Client: What is the target, and where does the binder sit?

Consultant: It is a UspA domain-containing protein from Eubacteriales. The site is an exposed strand edge with a neighbouring helix and loops. A 66-residue minibinder pairs a strand with that edge and lays a helix alongside.

Client: Here is the target: MDTEKRAVVLACVTMQFECDRIIKFAKQIADDTDCELRVLSVLEPTHDYTEAAWQIEYLNMVAKQFGADMTILFDKNADCAAAGFAEDNNVTRIVTGLHDGGEESFLVGFNRLLPEMPLTMVTKDNMVYSMDVCKVCS

And the starting binder: QFRRRRDPGSYRFSADDPPLSSSGGSFRAVAEAMLQLADAWANEGTPEQIEAAERYFDEEIEKARQ

Computed backbone of the complex, before any changes:
């Protein structure tokens, strides 16, 4: 019964990018460290998820290609939701996307909640940043 | 415990499940129902909003199947 307690590399993805790059990178890390890969998407409550629905279908297809379960959480506070998920699921490293604007509050909030959690950020052109986002320049 | 808000809820898609986009069309039903319910709900949506989200859910399934 402890098999589901393997260390988990968590790919946190949003609906704003083609997130297959994030998931692929997270898969490489999971394979290199013999961890389970899981995919998490946190959706803010809203009155219109039409675009997200198409993205969820795509993201699930990508996650399945890499043998990863995908979880969708609905929460206004994405940083809290991701941190709680990480604590509940034996997550030892998070991989997420970095894009212009807006997402810095998620990264700052997440780092405040779980400061010892390694956080890897991948851009559209596959640049990778560590937890210390300020050192990379905003 | 700051994690116990019951909230918005979550839905897990197993890697072993059939693809969401299979001809059954069910992927929209599941995903959008969760989306509509979360929208109606993280913030005390009205019963009408909740019903609308559920109805929209059924309609999107039907569209995907046709």
């Amino acid at each position: 019964m402890d098999t589901e307690k393997r260390a988990v590399v968590l790919a946190c993805v949003t609906m704003q990018f083609e997130c297959d790059r994030i998931i692929k990178f997270a898969k490489q890390i999971a394979d290199d460290t013999d961890c389970e890969l899981r995919v998490l998407s946190v959706l803010e409550p809203t009155h219109d998820y039409t675009e997200a629905a198409w993205q969820i279908e795509y993201l699930n297809m990508v996650a399945k290609q890499f043998g990863a379960d995908m979880t969708i959480l609905f929460d206004k506070n994405a940083d809290c939701a991701a941190a709680g998920f990480a604590e509940d699921n034996n997550v030892t490293r998070i991989v997420t996307g970095l894009h212009d604007g807006g997402e810095e509050s998620f990264l700052v909030g997440f780092n405040r909640l779980l400061p010892e959690m390694p956080l890897t950020m991948v851009t559209k052109d596959n640049m990778v940043y560590s937890m210390d986002v300020c050192k990379v320049c905003s | 415990q700051f994690r116990r808000r019951r909230d918005p809820g979550s839905y897990r898609f197993s890697a072993d499940d059939p693809p969401l986009s299979s001809s059954g069309g069910s992927f929209r039903a599941v995903a959008e129902a969760m989306l509509q319910l979360a929208d109606a709900w993280a913030n005390e949506g009205t019963p009408e909003q909740i019903e609308a989200a559920e109805r929209y859910f059924d309609e999107e399934i039907e569209k995907a199947r046709q």

Consultant: All structures and binding changes here are computed, not measured. Each mutant is compared with the reference, the best design so far.

Client: What does Phe13Pro + Pro19Ser + Leu35Met do to the binder?

Consultant: Phe13 pairs backbones with target Met70 and touches Asn60 and Ile72; Pro19 grazes target Lys64; Leu35 meets target Tyr49 and Phe74. The mutant ranks worse. No reliable pose emerges, perhaps because proline lacks the amide hydrogen used in strand pairing.

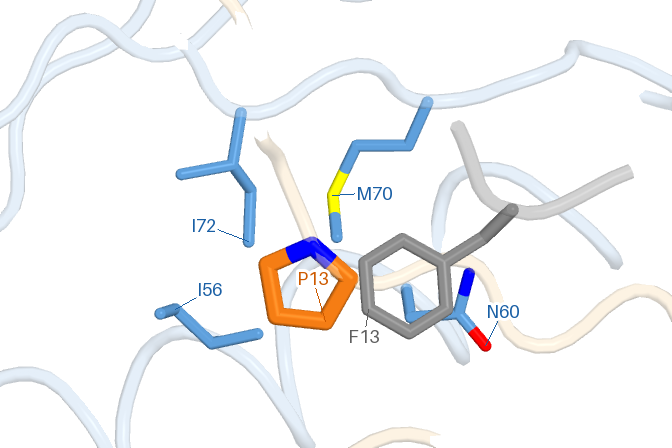
Phe13Pro overlaid on the earlier pose near target Met70 and Ile72, with the old side chain gray, the new orange and target residues blue. Dashes in these pictures mark polar contacts in a single prediction; some don't hold up in repeat predictions, and the text doesn't count them.

Client: And Asp39Asn?

Consultant: Asp39, on the binder helix, touches target Thr46 and hydrogen-bonds to the His47 backbone. Computed binding goes up, making this the reference. Asn39 rests against target Tyr49, and a neutral amide may be easier to bury there than a charge.

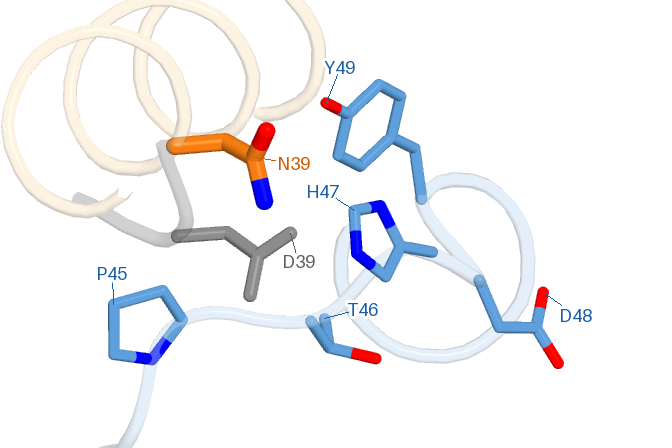
Asp39Asn beside target Thr46, His47 and Tyr49.

Client: What about Arg12Val + Phe13Arg + Ala15Tyr?

Consultant: Arg12 forms a salt bridge with target Asp69, Phe13 lies on target Met70, and Ala15 tucks against target Gly67 and Ala68. This ranks far lower. Its placement is uncertain, but lost charge pairing, lost hydrophobic packing or crowding could each contribute.

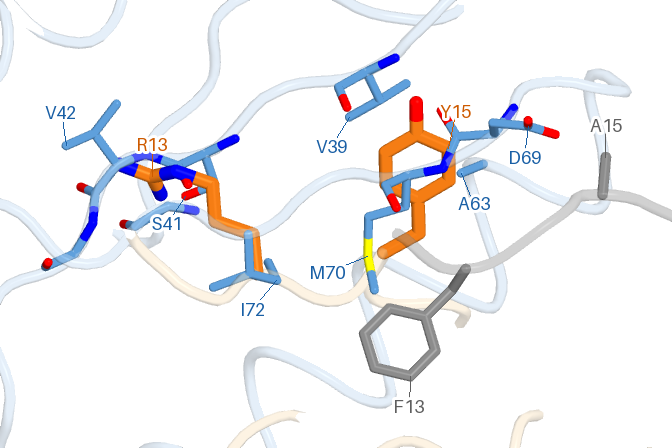
Ala15Tyr and Phe13Arg overlaid on the earlier pose, near target Asp69, Met70 and Ile72.

Client: And Arg12Lys alone?

Consultant: Besides bridging to target Asp69, Arg12 lies against the similarly charged target Arg38. The edit is predicted to be harmless, and the reference stays. Lysine keeps the salt bridge, suggesting that either positive side chain serves.

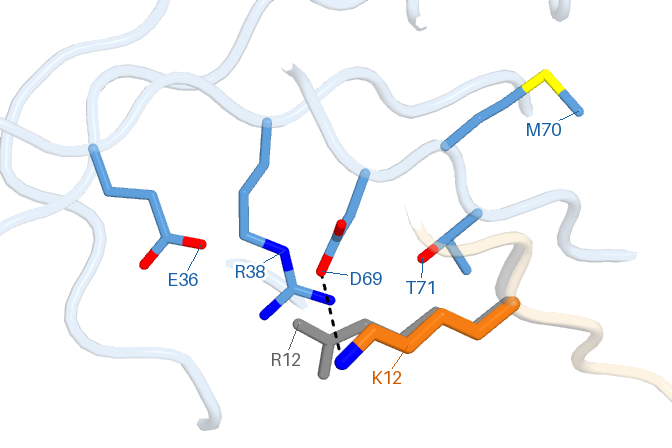
Arg12Lys beside target Glu36, Arg38 and Asp69.

Client: How does Ser14Leu + Ala15His + Gly24Tyr fare?

Consultant: In the binder's loops, Ser14 skims target Lys64 and Asp69, Ala15 bonds to both through its backbone, and Gly24 grazes target Glu57. Computed binding goes down. His15 adds a hydrogen bond to target Asp69, the Leu14 backbone bonds to target Lys64, and Tyr24 finds no lasting partner. These contacts don't explain the drop.

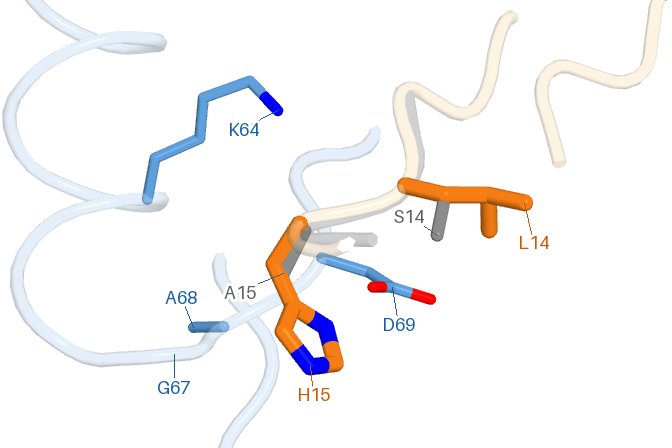
Ala15His and Ser14Leu near target Lys64 and Asp69.

Client: What happens with Phe27Trp?

Consultant: Phe27 sits on the target helix at Ile56, Glu57 and Asn60. Tryptophan ranks lower. It also reaches target Ala53, but binder Ala31 and Met34 lose target Ile56, so the larger ring may wedge the helices apart.

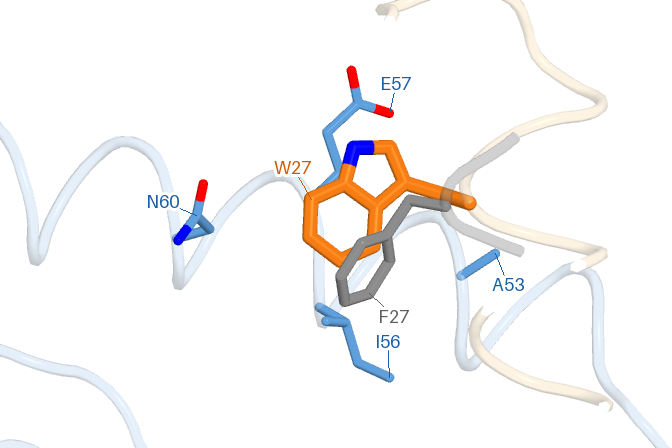
Phe27Trp near target Ala53, Ile56 and Glu57, with the old binder overlaid on the new pose.

Client: And Phe13Tyr + Ser14Tyr + Glu32Asp?

Consultant: Phe13 pairs with target Met70, Ser14 brushes target Lys64 and Asp69, and Glu32 touches target Ala53. The combination is predicted to be very harmful. It has no dependable pose; burying a hydroxyl at binder position 13 is one possible cause.

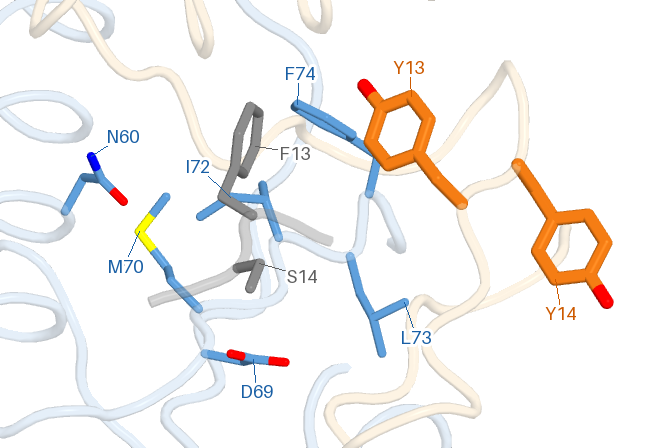
Phe13Tyr and Ser14Tyr overlaid on the earlier pose, near target Asp69 and Met70.

Client: What of Gly9Leu + Met34Leu + Gln36Arg?

Consultant: Gly9 pairs backbones with target Phe74; Met34 touches target Ile56, Ile72 and Phe74; Gln36 meets target Tyr49. This ranks better, and all three edits carry forward. Leu9 keeps the backbone bond and joins Leu34 against target Phe74, while Arg36 stays on target Tyr49. Extra nonpolar cover for the phenyl ring may help, though no edit is isolated.

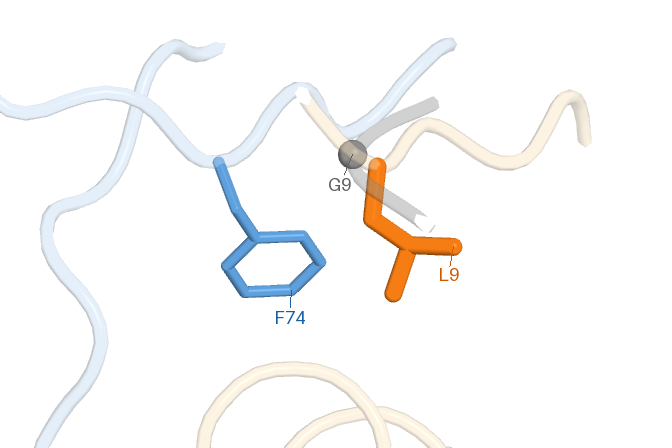
Gly9Leu beside target Phe74.

Client: How about Glu32Ile + Leu34Val + Asn39His?

Consultant: In this reference, Glu32 touches target Tyr49, Leu34 touches target Phe74, and Asn39 hydrogen-bonds to target His47. The mutant ranks worse. Ile32 and Val34 keep those partners, while His39 meets target Thr46, His47 and Tyr49 without the bond. That loss, or valine's shorter reach, may matter.

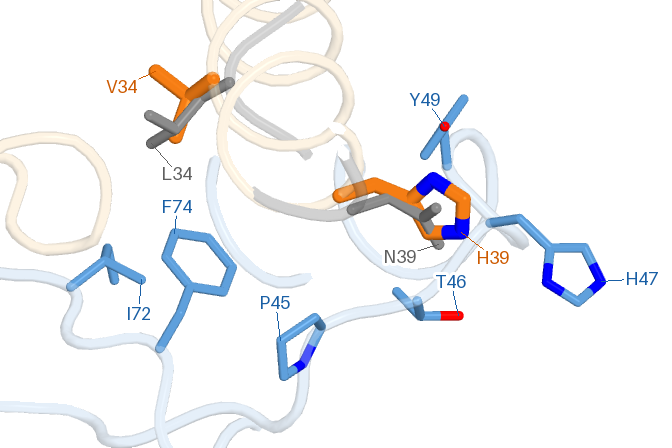
Asn39His and Leu34Val near target His47, Tyr49 and Phe74.

Client: And Ser14Arg + Ala38Gly + Ala42Leu?

Consultant: Ser14 only skims target Lys64 and Asp69; on the binder helix, Ala38 touches target Phe74 and Ala42 target Pro45. Computed binding goes up, and this becomes the reference. Leu42 spans target Glu44, Pro45, Phe74 and Asp75, Arg14 leans on target Asp69, and Gly38 makes little contact. Leucine plausibly fills space that alanine leaves empty, but the three edits share the credit.

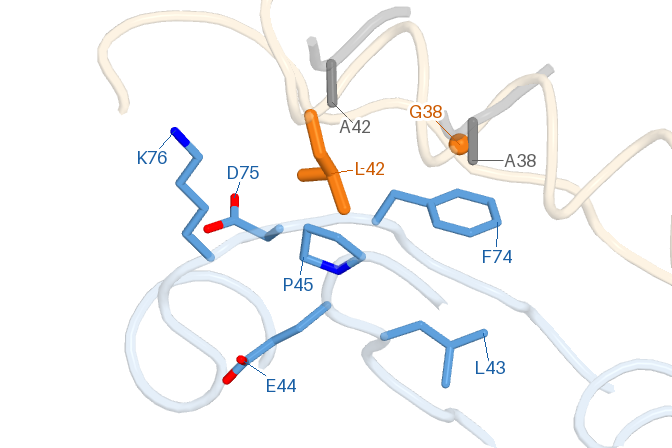
Ala42Leu and Ala38Gly near target Glu44, Pro45, Phe74 and Asp75.

Client: What does Arg12His + Asp17His + Asn43Gln do?

Consultant: Arg12 now bridges to target Glu36 and Asp69, the Asp17 backbone bonds to target Lys64, and Asn43 grazes target Pro45. The set is predicted to be harmful. His17 keeps its bond and Gln43 rests on the proline, but His12 trades both salt bridges for a hydrogen bond to target Thr71, probably a poor exchange.

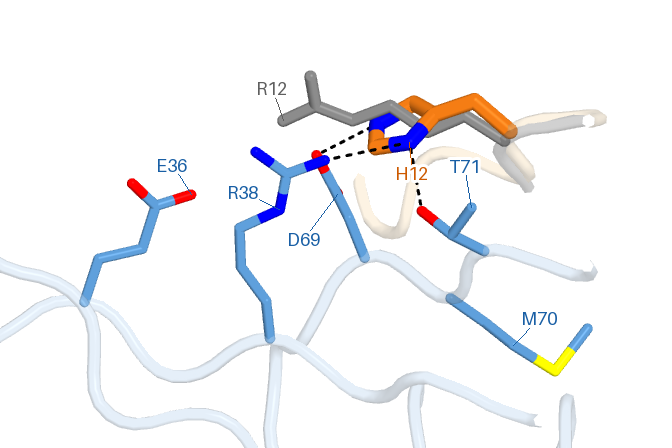
Arg12His near target Glu36, Asp69 and Thr71.

Client: And Phe27Asp + Arg36Ala + Leu42Ile?

Consultant: Phe27 covers target Ile56, Glu57 and Asn60; Arg36 touches target Tyr49; Leu42 sits by target Pro45 and Phe74. Computed binding goes down sharply. Ile42 keeps its partners and adds target Lys76, while Ala36 hardly reaches the tyrosine. Asp27 puts a negative charge beside target Glu57, so repulsion may compound the loss of the ring.

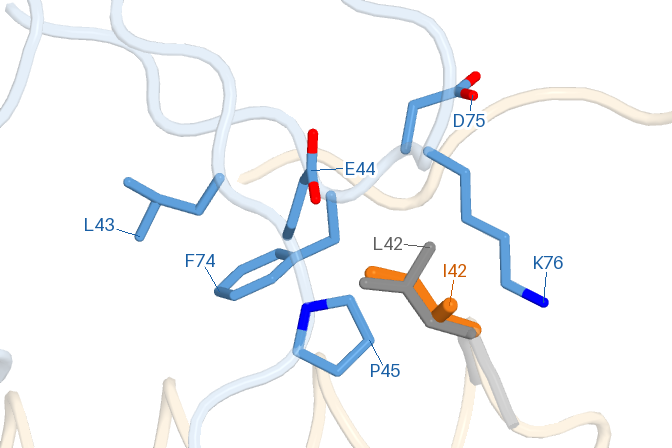
Leu42Ile near target Pro45, Phe74 and Lys76.

Client: How does Arg14Lys + Leu20Lys + Phe27Pro compare?

Consultant: Arg14 touches target Asp69, Leu20 has no regular partner, and Phe27 lies on the target helix. This ranks far worse. No pose is trustworthy; proline may both remove aromatic packing and distort the binder helix.

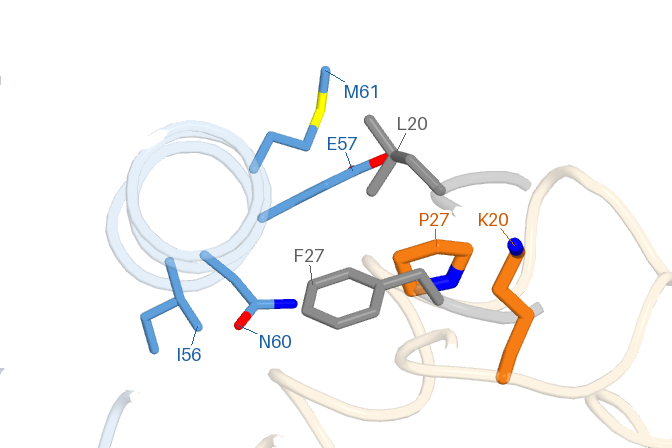
Phe27Pro and Leu20Lys with target Ile56, Glu57, Asn60 and Met61.

Client: What about Phe27Ile + Glu32Gln + Leu34Val?

Consultant: Phe27 spans target Ile56, Glu57 and Asn60; Glu32 meets target Tyr49; Leu34 touches target Ile72 and Phe74. The result ranks much lower. Ile27 retains only target Glu57, Val34 only target Phe74, and Gln32 shifts to target Ala53. The smaller side chains probably underfill the interface.

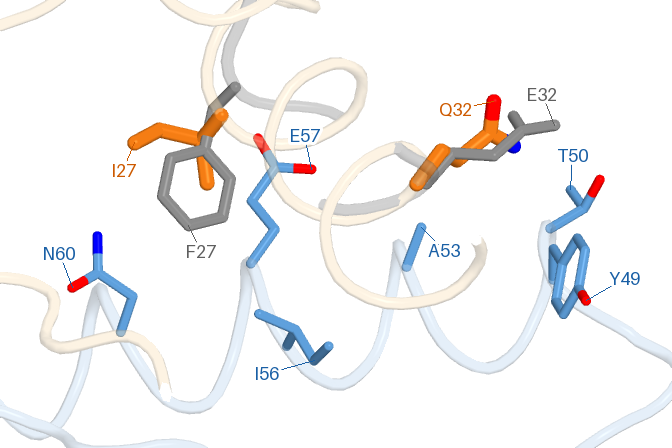
Phe27Ile and Glu32Gln near target Tyr49, Ala53 and Glu57.

Client: And Arg14Pro + Asp17Glu + Leu20Met?

Consultant: In this binder loop, Arg14 touches target Asp69, Asp17 bonds to target Lys64, and Leu20 lacks a stable contact. Computed binding is about level, so the reference stands. Pro14 makes only glancing contact, Met20 stays unengaged, and Glu17 keeps the backbone bond, suggesting these side chains contribute little.

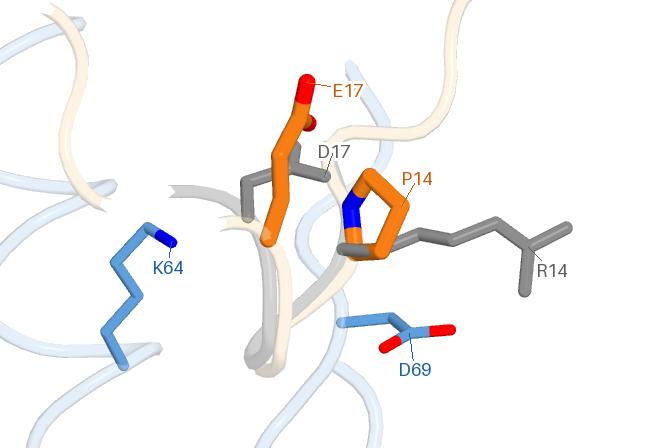
Arg14Pro and Asp17Glu near target Lys64 and Asp69.

Client: What comes of Arg12Trp + Phe27Tyr + Leu34Val?

Consultant: Arg12 pairs with target Glu36 and Asp69, Phe27 covers the target helix, and Leu34 meets target Ile72 and Phe74. Together the edits are predicted to be very harmful. Trp12 hydrogen-bonds to target Asp69 but forms no salt bridge, Tyr27 keeps only target Glu57, and Val34 loses target Ile72. Any of these losses could contribute.

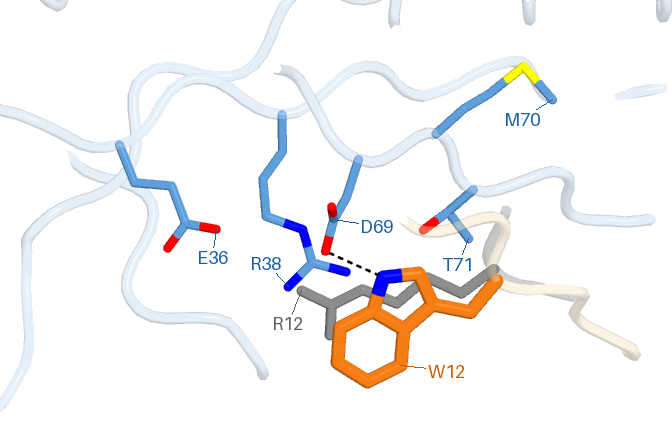
Arg12Trp near target Glu36, Arg38 and Asp69.

Client: And Ser10Ala + Gly38Leu + Asn39Asp?

Consultant: Ser10 touches target Leu73, Gly38 grazes target Phe74, and Asn39 hydrogen-bonds to target Tyr49 and the Thr46 backbone. Computed binding goes down steeply. Ala10 keeps its contact and Leu38 meets the phenyl ring, but Asp39 holds only target Tyr49, and binder Leu42 loses target Glu44 and Asp75. Added bulk may displace the binder helix, and the restored charge may also cost.

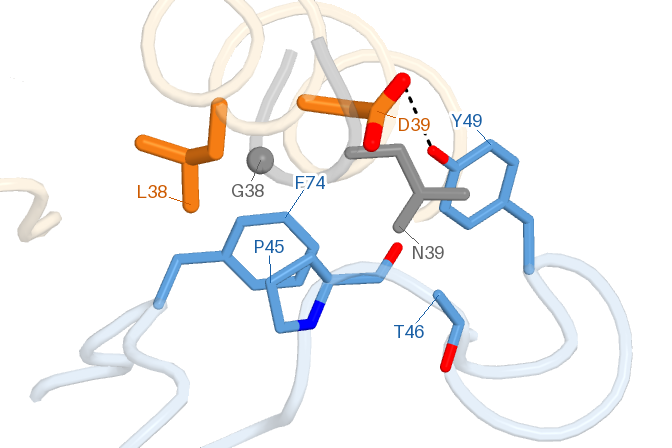
Asn39Asp and Gly38Leu near target Thr46, Tyr49 and Phe74.

Client: How about Leu20Asn + Arg28Leu + Asn43Phe?

Consultant: Arg28 lies against target Trp54 and forms a salt bridge with Glu57; Leu20 has no steady partner, and Asn43 skims target Pro45. This mutant ranks far lower. It cannot be placed reliably, so blaming the missing salt bridge is only an inference.

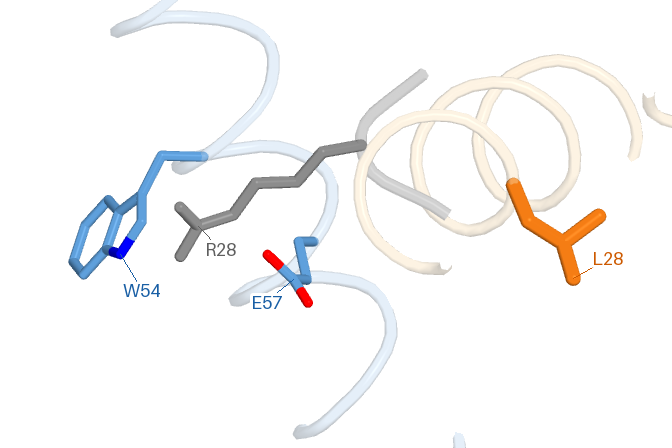
Arg28Leu overlaid on the earlier pose, near target Trp54 and Glu57.

Client: Which design ranks highest overall?

Consultant: The one carrying Gly9Leu + Ser14Arg + Met34Leu + Gln36Arg + Ala38Gly + Asp39Asn + Ala42Leu. It ranks far better than the start, and its interface is predicted with confidence.

Its sequence is: QFRRRRDPLSYRFRADDPPLSSSGGSFRAVAEALLRLGNAWLNEGTPEQIEAAERYFDEEIEKARQ

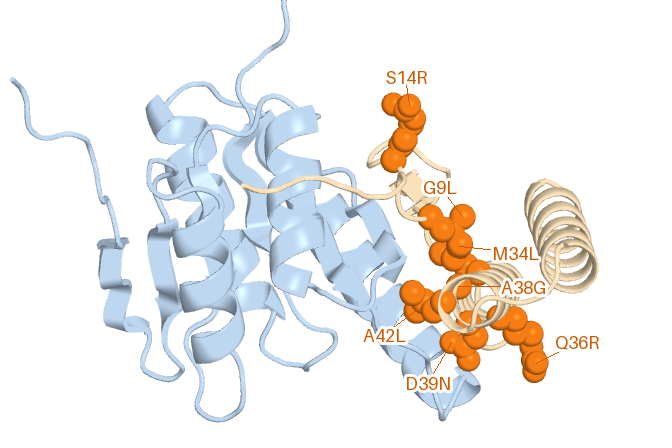
The final complex, with the target pale blue, the binder pale orange and side chains that differ from the start as orange spheres.

Client: So what does this target want from a binder?

Consultant: The predictions favor backbone pairing from binder positions 9, 11 and 13 to target Phe74, Ile72 and Met70. Along that stretch, they favor Leu9, Phe13 and a positive residue at 12 facing target Asp69, with a small Ala15 just beyond.

On the binder helix, they favor Phe27 against target Ile56, Arg28 beside target Glu57, leucines at 34 and 42 around target Phe74, and Leu35 and neutral Asn39 by target Tyr49, with position 38 kept small. Binder loop positions 14, 17 and 20 tolerate some change.

They argue against proline at binder position 13 or 27, an acid at 27 or 39, tryptophan at 27, valine at 34 and losing the charge at 12. Only positions 12, 27 and 39 have single-edit evidence; the other preferences rest on combined edits and modelled contacts.